# Side-chain swaps in a minibinder against a bacterial FMN-dependent NADPH-azoreductase

The starting design is a 68-residue minibinder that lays its second and third helices against a bacterial FMN-dependent NADPH-azoreductase. Every structure, gain, loss and neutral result described here is computed rather than measured.

Target sequence: MITVLFGGSRPEGNTAQLTKMALKGHDYEWFDLTQYRLNPVRDVRHDGSVITVYEDDYKKIIDKVLASDTVIFASPVYWYSLSASLKAFIDHWSETLMDPDYRDFKTKMSEKDFRLIIVGGDFPKVKAKPCITQMKYSLEFLGGTLSGYIIGTAEKPGDIKKDSYALDRAQEWQETLSRNE

Starting design: MIAYEIMYILKNKKDRDAQFNAAYAELKKYSKKSGMTLDEVQEIAEDAQEAFYNGDEESAKEILELLE

Residues numbered up to 68 below are the binder's, and those above 120 are the target's. On helix 2, F20 lies against K125 and Y165, Y24 rests on Y165, D168 and R169, and K28 pairs with D168. On helix 3, Q42 hydrogen-bonds to Y149, Y165 and R169, acidic side chains meet R169 and K129, and Q49 and Y53 contact F123. Each candidate is made from, and compared with, the best design so far, called the baseline.

## Y24F

For the Y24F candidate, the predicted verdict is detrimental. Phenylalanine lacks the hydroxyl with which Y24 hydrogen-bonds to target D168. Losing that bond is a plausible cause, although the candidate cannot be placed reliably on the target.

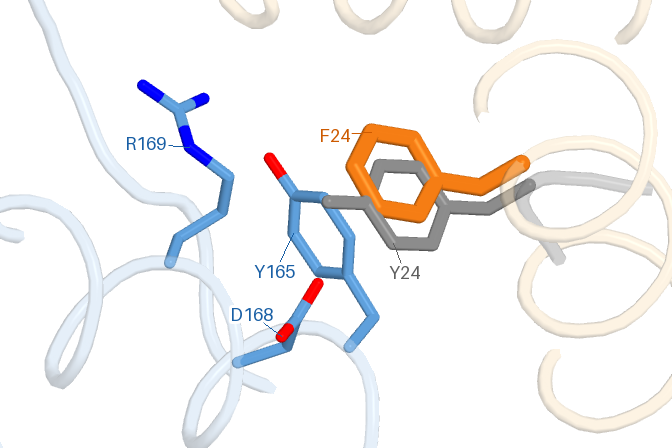
Y24F beside target Y165, D168 and R169, with the old side chain gray, the new one orange and target residues blue. In every panel, a dashed line is a polar contact in that particular model; some don't hold up in repeat predictions, and the text doesn't count them.

## E50D

With E50D, predicted binding worsens sharply. E50 touches target V126 and forms a salt bridge with K129. Aspartate keeps the charge but is a methylene shorter, so reach may matter, though there is no dependable pose to confirm it.

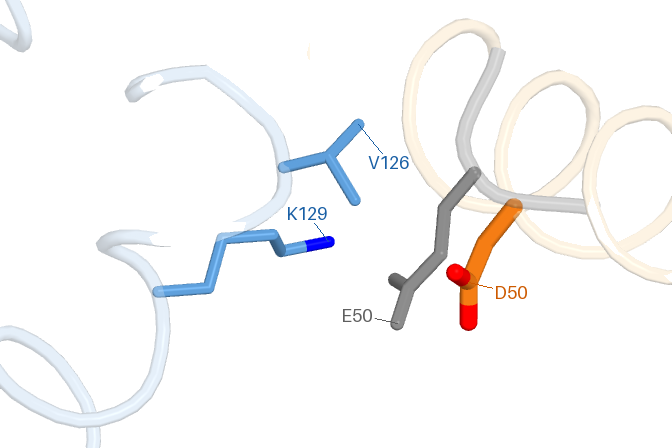
E50D laid onto the earlier design's pose, near target V126 and K129.

## E50M

Carrying E50M, the binder is expected to bind about as well as the baseline, and the swap is not kept. Methionine contacts V126 and K129, while binder E46 takes up a salt bridge with K129. The charge at position 50 thus seems dispensable when reach is preserved and a neighbour compensates.

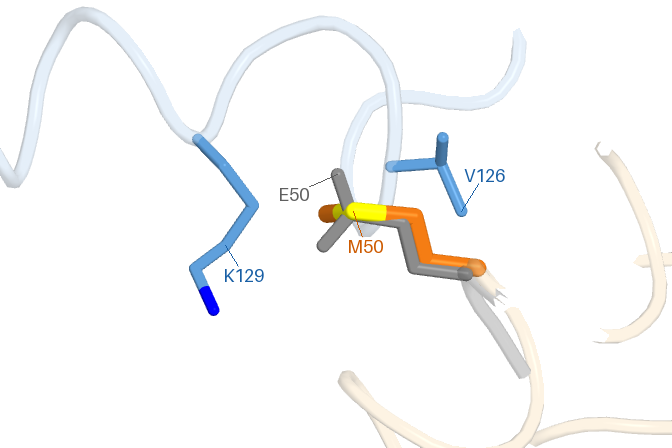
E50M with target V126 and K129.

## Y24K + D39Q + E46V

The prediction for Y24K + D39Q + E46V is severely impaired binding. The swaps remove the ring against Y165, the charge paired with R169 and a hydrogen bond to Y149. No reliable pose emerges, and their effects cannot be separated.

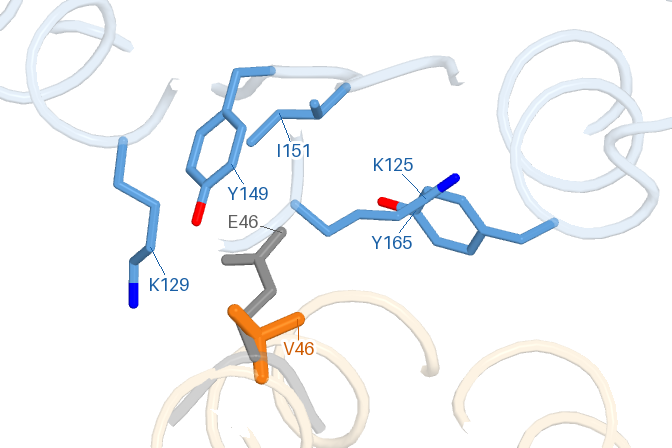
E46V laid onto the earlier design's pose, near target K129 and Y149.

## Q49T

The Q49T candidate is predicted to be strongly beneficial and becomes the baseline. Threonine keeps the contact with F123. Elsewhere, N21 gains a hydrogen bond to D163, Y53 gains packing and a hydrogen bond with K127, and L38 loses touch with R169. The shorter side chain may let the helices settle more favorably.

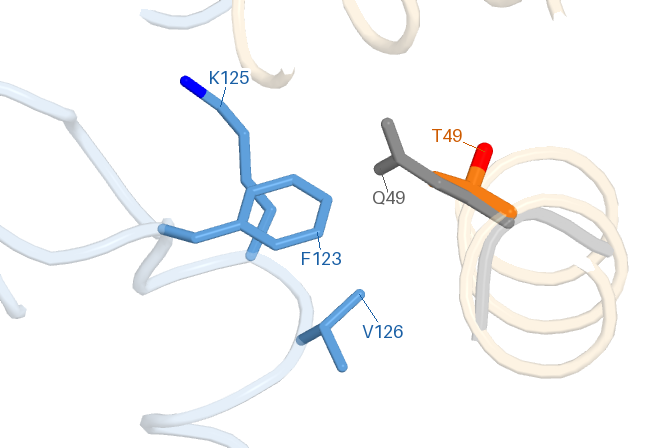
Q49T with target F123, K125 and V126.

## D17W + L38H + E50W

With D17W + L38H + E50W, modelled binding worsens greatly. In the baseline, D17 pairs with K125 and hydrogen-bonds to T153, L38 touches E172, and E50 touches V126. The new rings may crowd these sites, but their placement is uncertain.

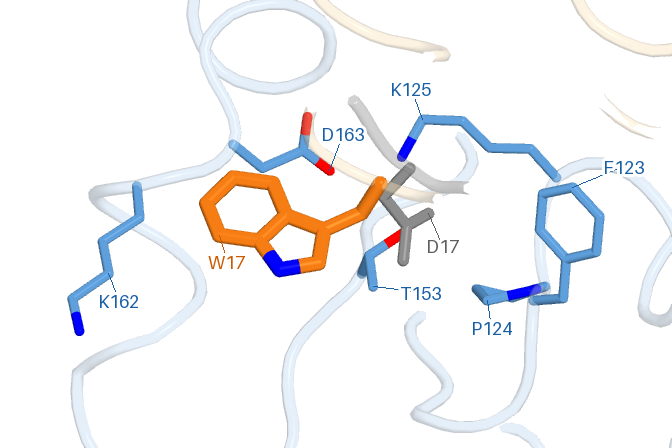
D17W with target F123, K125, T153 and D163.

## Y24F + K28M

Carrying Y24F + K28M, the binder forms a much weaker predicted interaction than the baseline. F24 retains only Y165, and M28 has no stable partner, so D168 loses both its hydrogen bond and its salt bridge. The N21 bond to D163 and E46 packing against K129 also disappear. Leaving the D168 carboxylate unpartnered is probably costly.

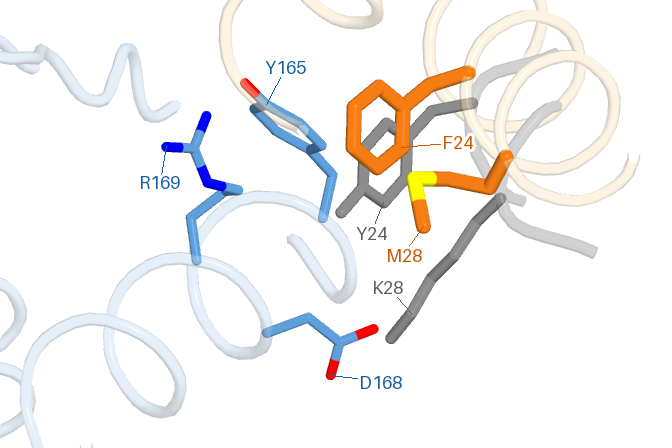
Y24F + K28M with target Y165, D168 and R169.

## K28E + Y53F

The prediction for K28E + Y53F is greatly impaired binding. K28E puts a negative charge where lysine pairs with D168, and Y53F removes the hydroxyl available to bond with K127. Either could contribute, and no trustworthy pose distinguishes them.

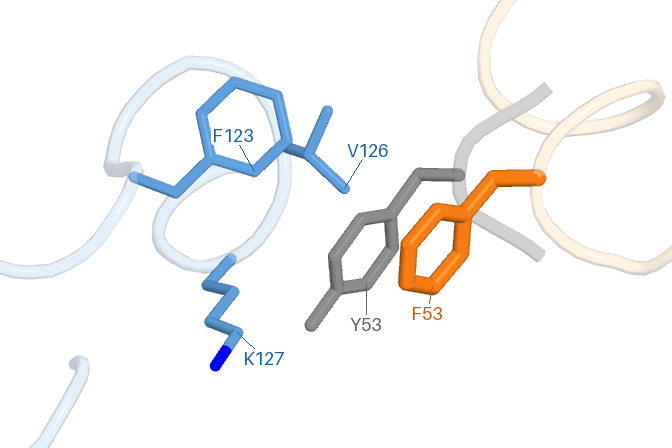
Y53F laid onto the earlier design's pose, near target F123, V126 and K127.

## R16K + Y53W

For R16K + Y53W, the computed verdict is detrimental. K16 touches F123 as arginine does. W53 keeps F123 and K127 and adds V126, but loses the hydrogen bond to K127, suggesting that the extra packing does not repay that loss.

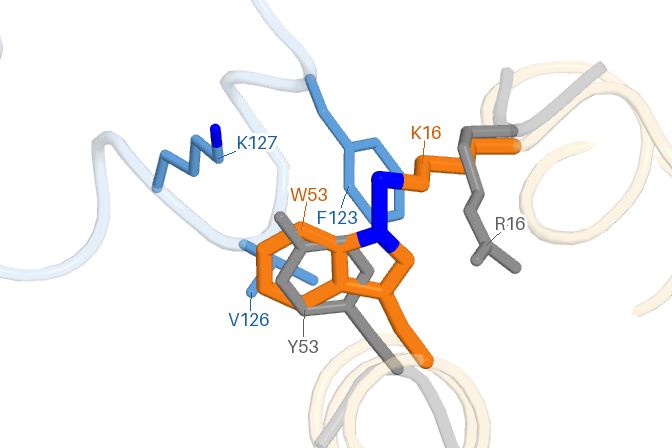
R16K + Y53W with target F123, V126 and K127.

## Y24F on the Q49T baseline

When Y24F is made in the design carrying Q49T, predicted binding again worsens. The ring still meets Y165 and R169 but loses D168. Although N21 gains contacts with K125 and Y165, they apparently fail to compensate, which supports a role for the tyrosine hydroxyl.

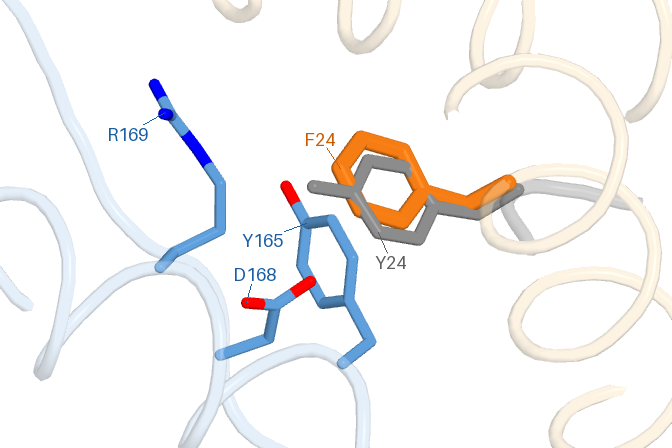
Y24F with target Y165, D168 and R169.

## F20L + Y24L + Y53F

Carrying F20L + Y24L + Y53F, the binder is expected to bind far more weakly than the baseline. Leucines replace the aromatic rings around Y165, and the hydroxyls facing D168 and K127 vanish. The pose is unresolved, but hydrophobic character alone seems insufficient across these sites.

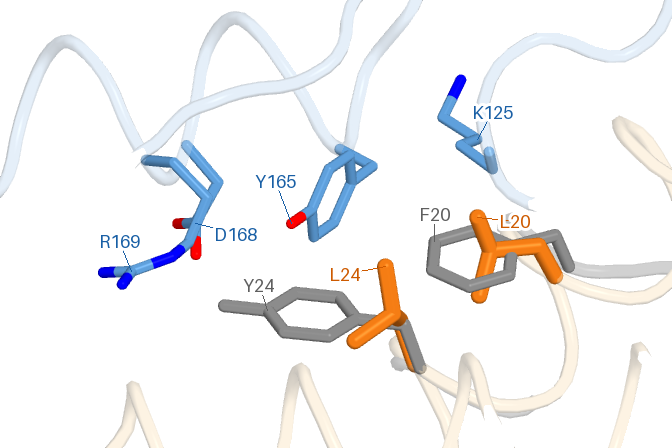
F20L + Y24L laid onto the earlier design's pose, near target K125, Y165, D168 and R169.

## R16K + S31G

The prediction for R16K + S31G is improved binding, and both swaps join Q49T in the baseline. K16 stays against F123, now near the like-charged K127, while position 31 has no lasting target contact before or after. These contacts do not explain the gain, and neither swap can be credited alone.

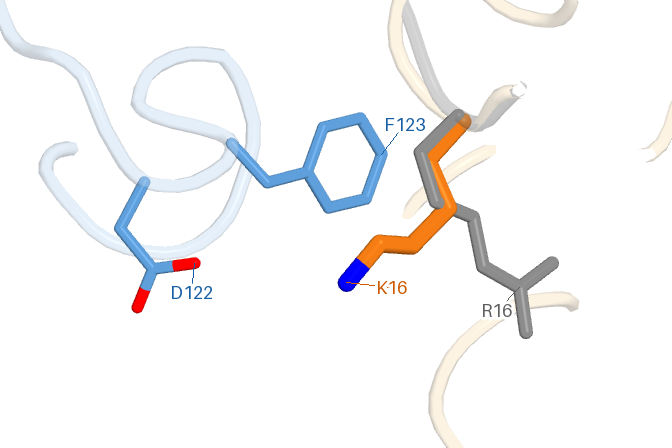
R16K with target D122 and F123.

## F20S + L38Y + D39E

The F20S + L38Y + D39E candidate is predicted to be highly detrimental. Serine removes the ring against K125 and Y165, tyrosine adds bulk by E172, and glutamate lengthens the partner of R169. Without a reliable pose, the loss cannot be apportioned.

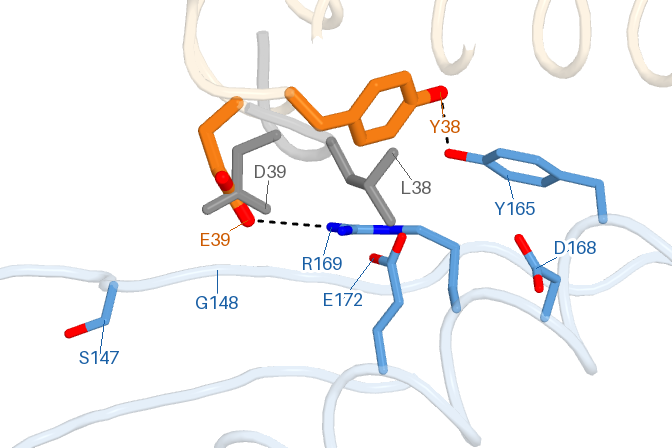
L38Y + D39E with target Y165, D168, R169 and E172.

## K16R + F20K + E50Q

With K16R + F20K + E50Q, computed binding falls steeply. Arginine returns beside F123, lysine replaces the ring next to K125, and glutamine cannot form the salt bridge with K129. Since R16 and an uncharged position 50 are tolerated earlier, F20K is the likeliest cause, though it is not isolated and the pose is uncertain.

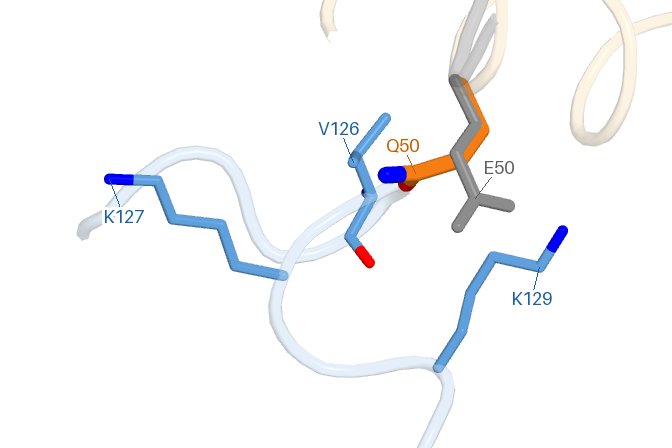
E50Q laid onto the earlier design's pose, near target V126, K127 and K129.

## D17E + N21T + T49V

Carrying D17E + N21T + T49V, the binder forms a stronger predicted interaction than the baseline, and all three swaps are kept. E17 preserves the bonds to K125 and T153 and also reaches F123. T21 gives up the hydrogen bond to D163 and only grazes that region, while V49 stays against F123. More nonpolar contact with this ring may explain the shared gain.

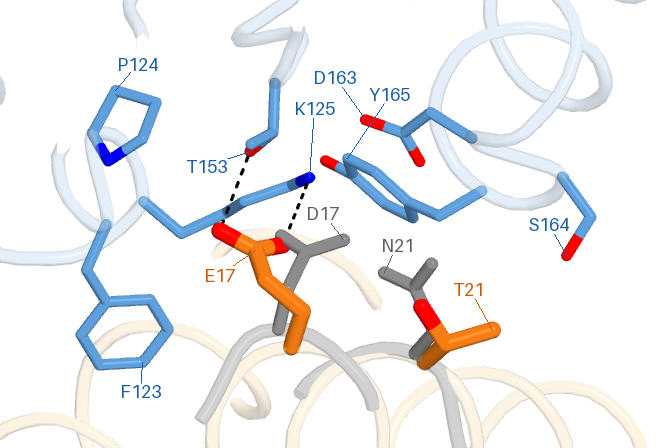
D17E + N21T with target F123, K125, T153, D163, S164 and Y165.

## E17Q + F20E + Y24K

The prediction for E17Q + F20E + Y24K is heavily impaired binding. The acid at position 17 that pairs with K125 is neutralized, and charged side chains replace the rings around Y165. Lost aromatic packing is a reasonable explanation, but no credible pose is available.

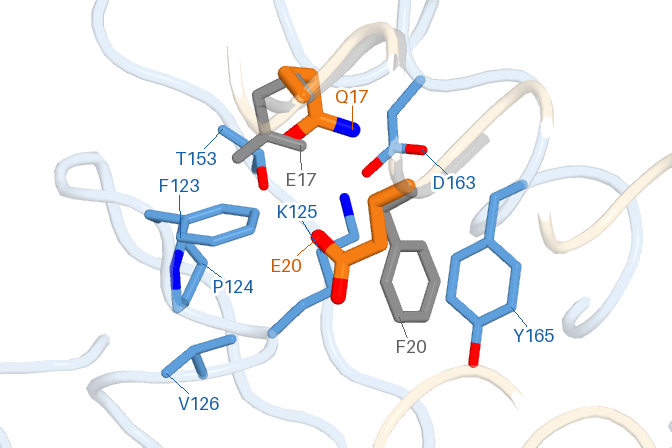
E17Q + F20E laid onto the earlier design's pose, near target F123, K125, T153 and Y165.

## E17Q + Y24K

For E17Q + Y24K, the predicted verdict is strongly detrimental. Even with F20 intact, the binder finds no well-defined placement. Glutamine forfeits the salt bridge with K125, and lysine, though it might pair with D168, probably cannot replace tyrosine's flat surface against Y165 and R169.

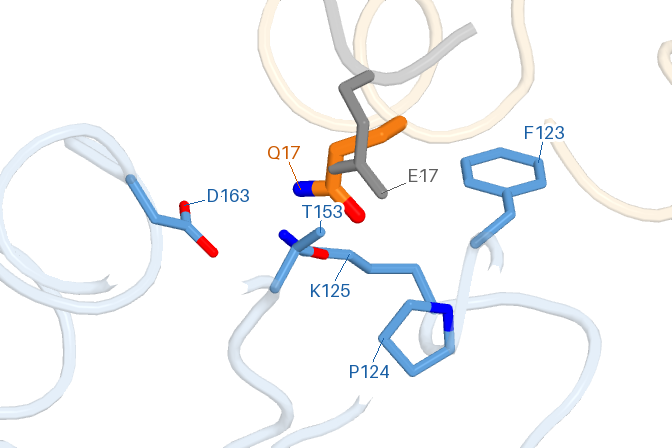
E17Q laid onto the earlier design's pose, near target F123, K125, T153 and D163.

## The resulting design and what the target favors

The best design carries R16K + D17E + N21T + S31G + Q49V. It is predicted to bind far better than the starting design, and its interface is modelled with confidence.

Final sequence: MIAYEIMYILKNKKDKEAQFTAAYAELKKYGKKSGMTLDEVQEIAEDAVEAFYNGDEESAKEILELLE

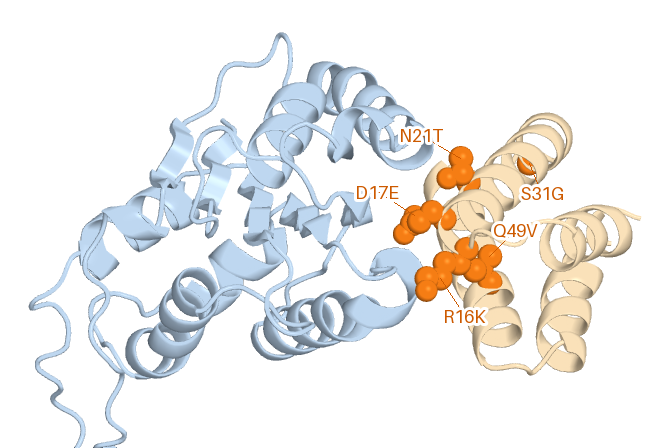
The final complex, with the target pale blue, the binder pale orange and side chains that differ from the start as orange spheres.

On binder helix 2, the predictions favor aromatic rings at positions 20 and 24 around target Y165, with the Y24 hydroxyl and a positive K28 serving D168. The case for Y24 is the clearest, since F20 and K28 change only alongside other swaps. An acid at position 17 suits K125 and T153.

On helix 3, they favor a compact, branched residue at position 49 against F123: threonine brings a large predicted gain by itself, and valine belongs to a further improvement. Position 50 appears to need the reach of glutamate or methionine, and tyrosine at 53 offers both packing and a hydrogen bond to K127. D39, Q42, E46 and D47 maintain the contacts with R169, Y149 and K129, although none is tested alone.

The predictions argue against removing the Y24 hydroxyl or shortening E50. Less directly, through combined swaps, they also disfavor replacing F20 or Y24 with small, aliphatic or charged residues, removing the positive charge at 28, losing the Y53 hydroxyl, and introducing bulky rings at 17, 38 and 50.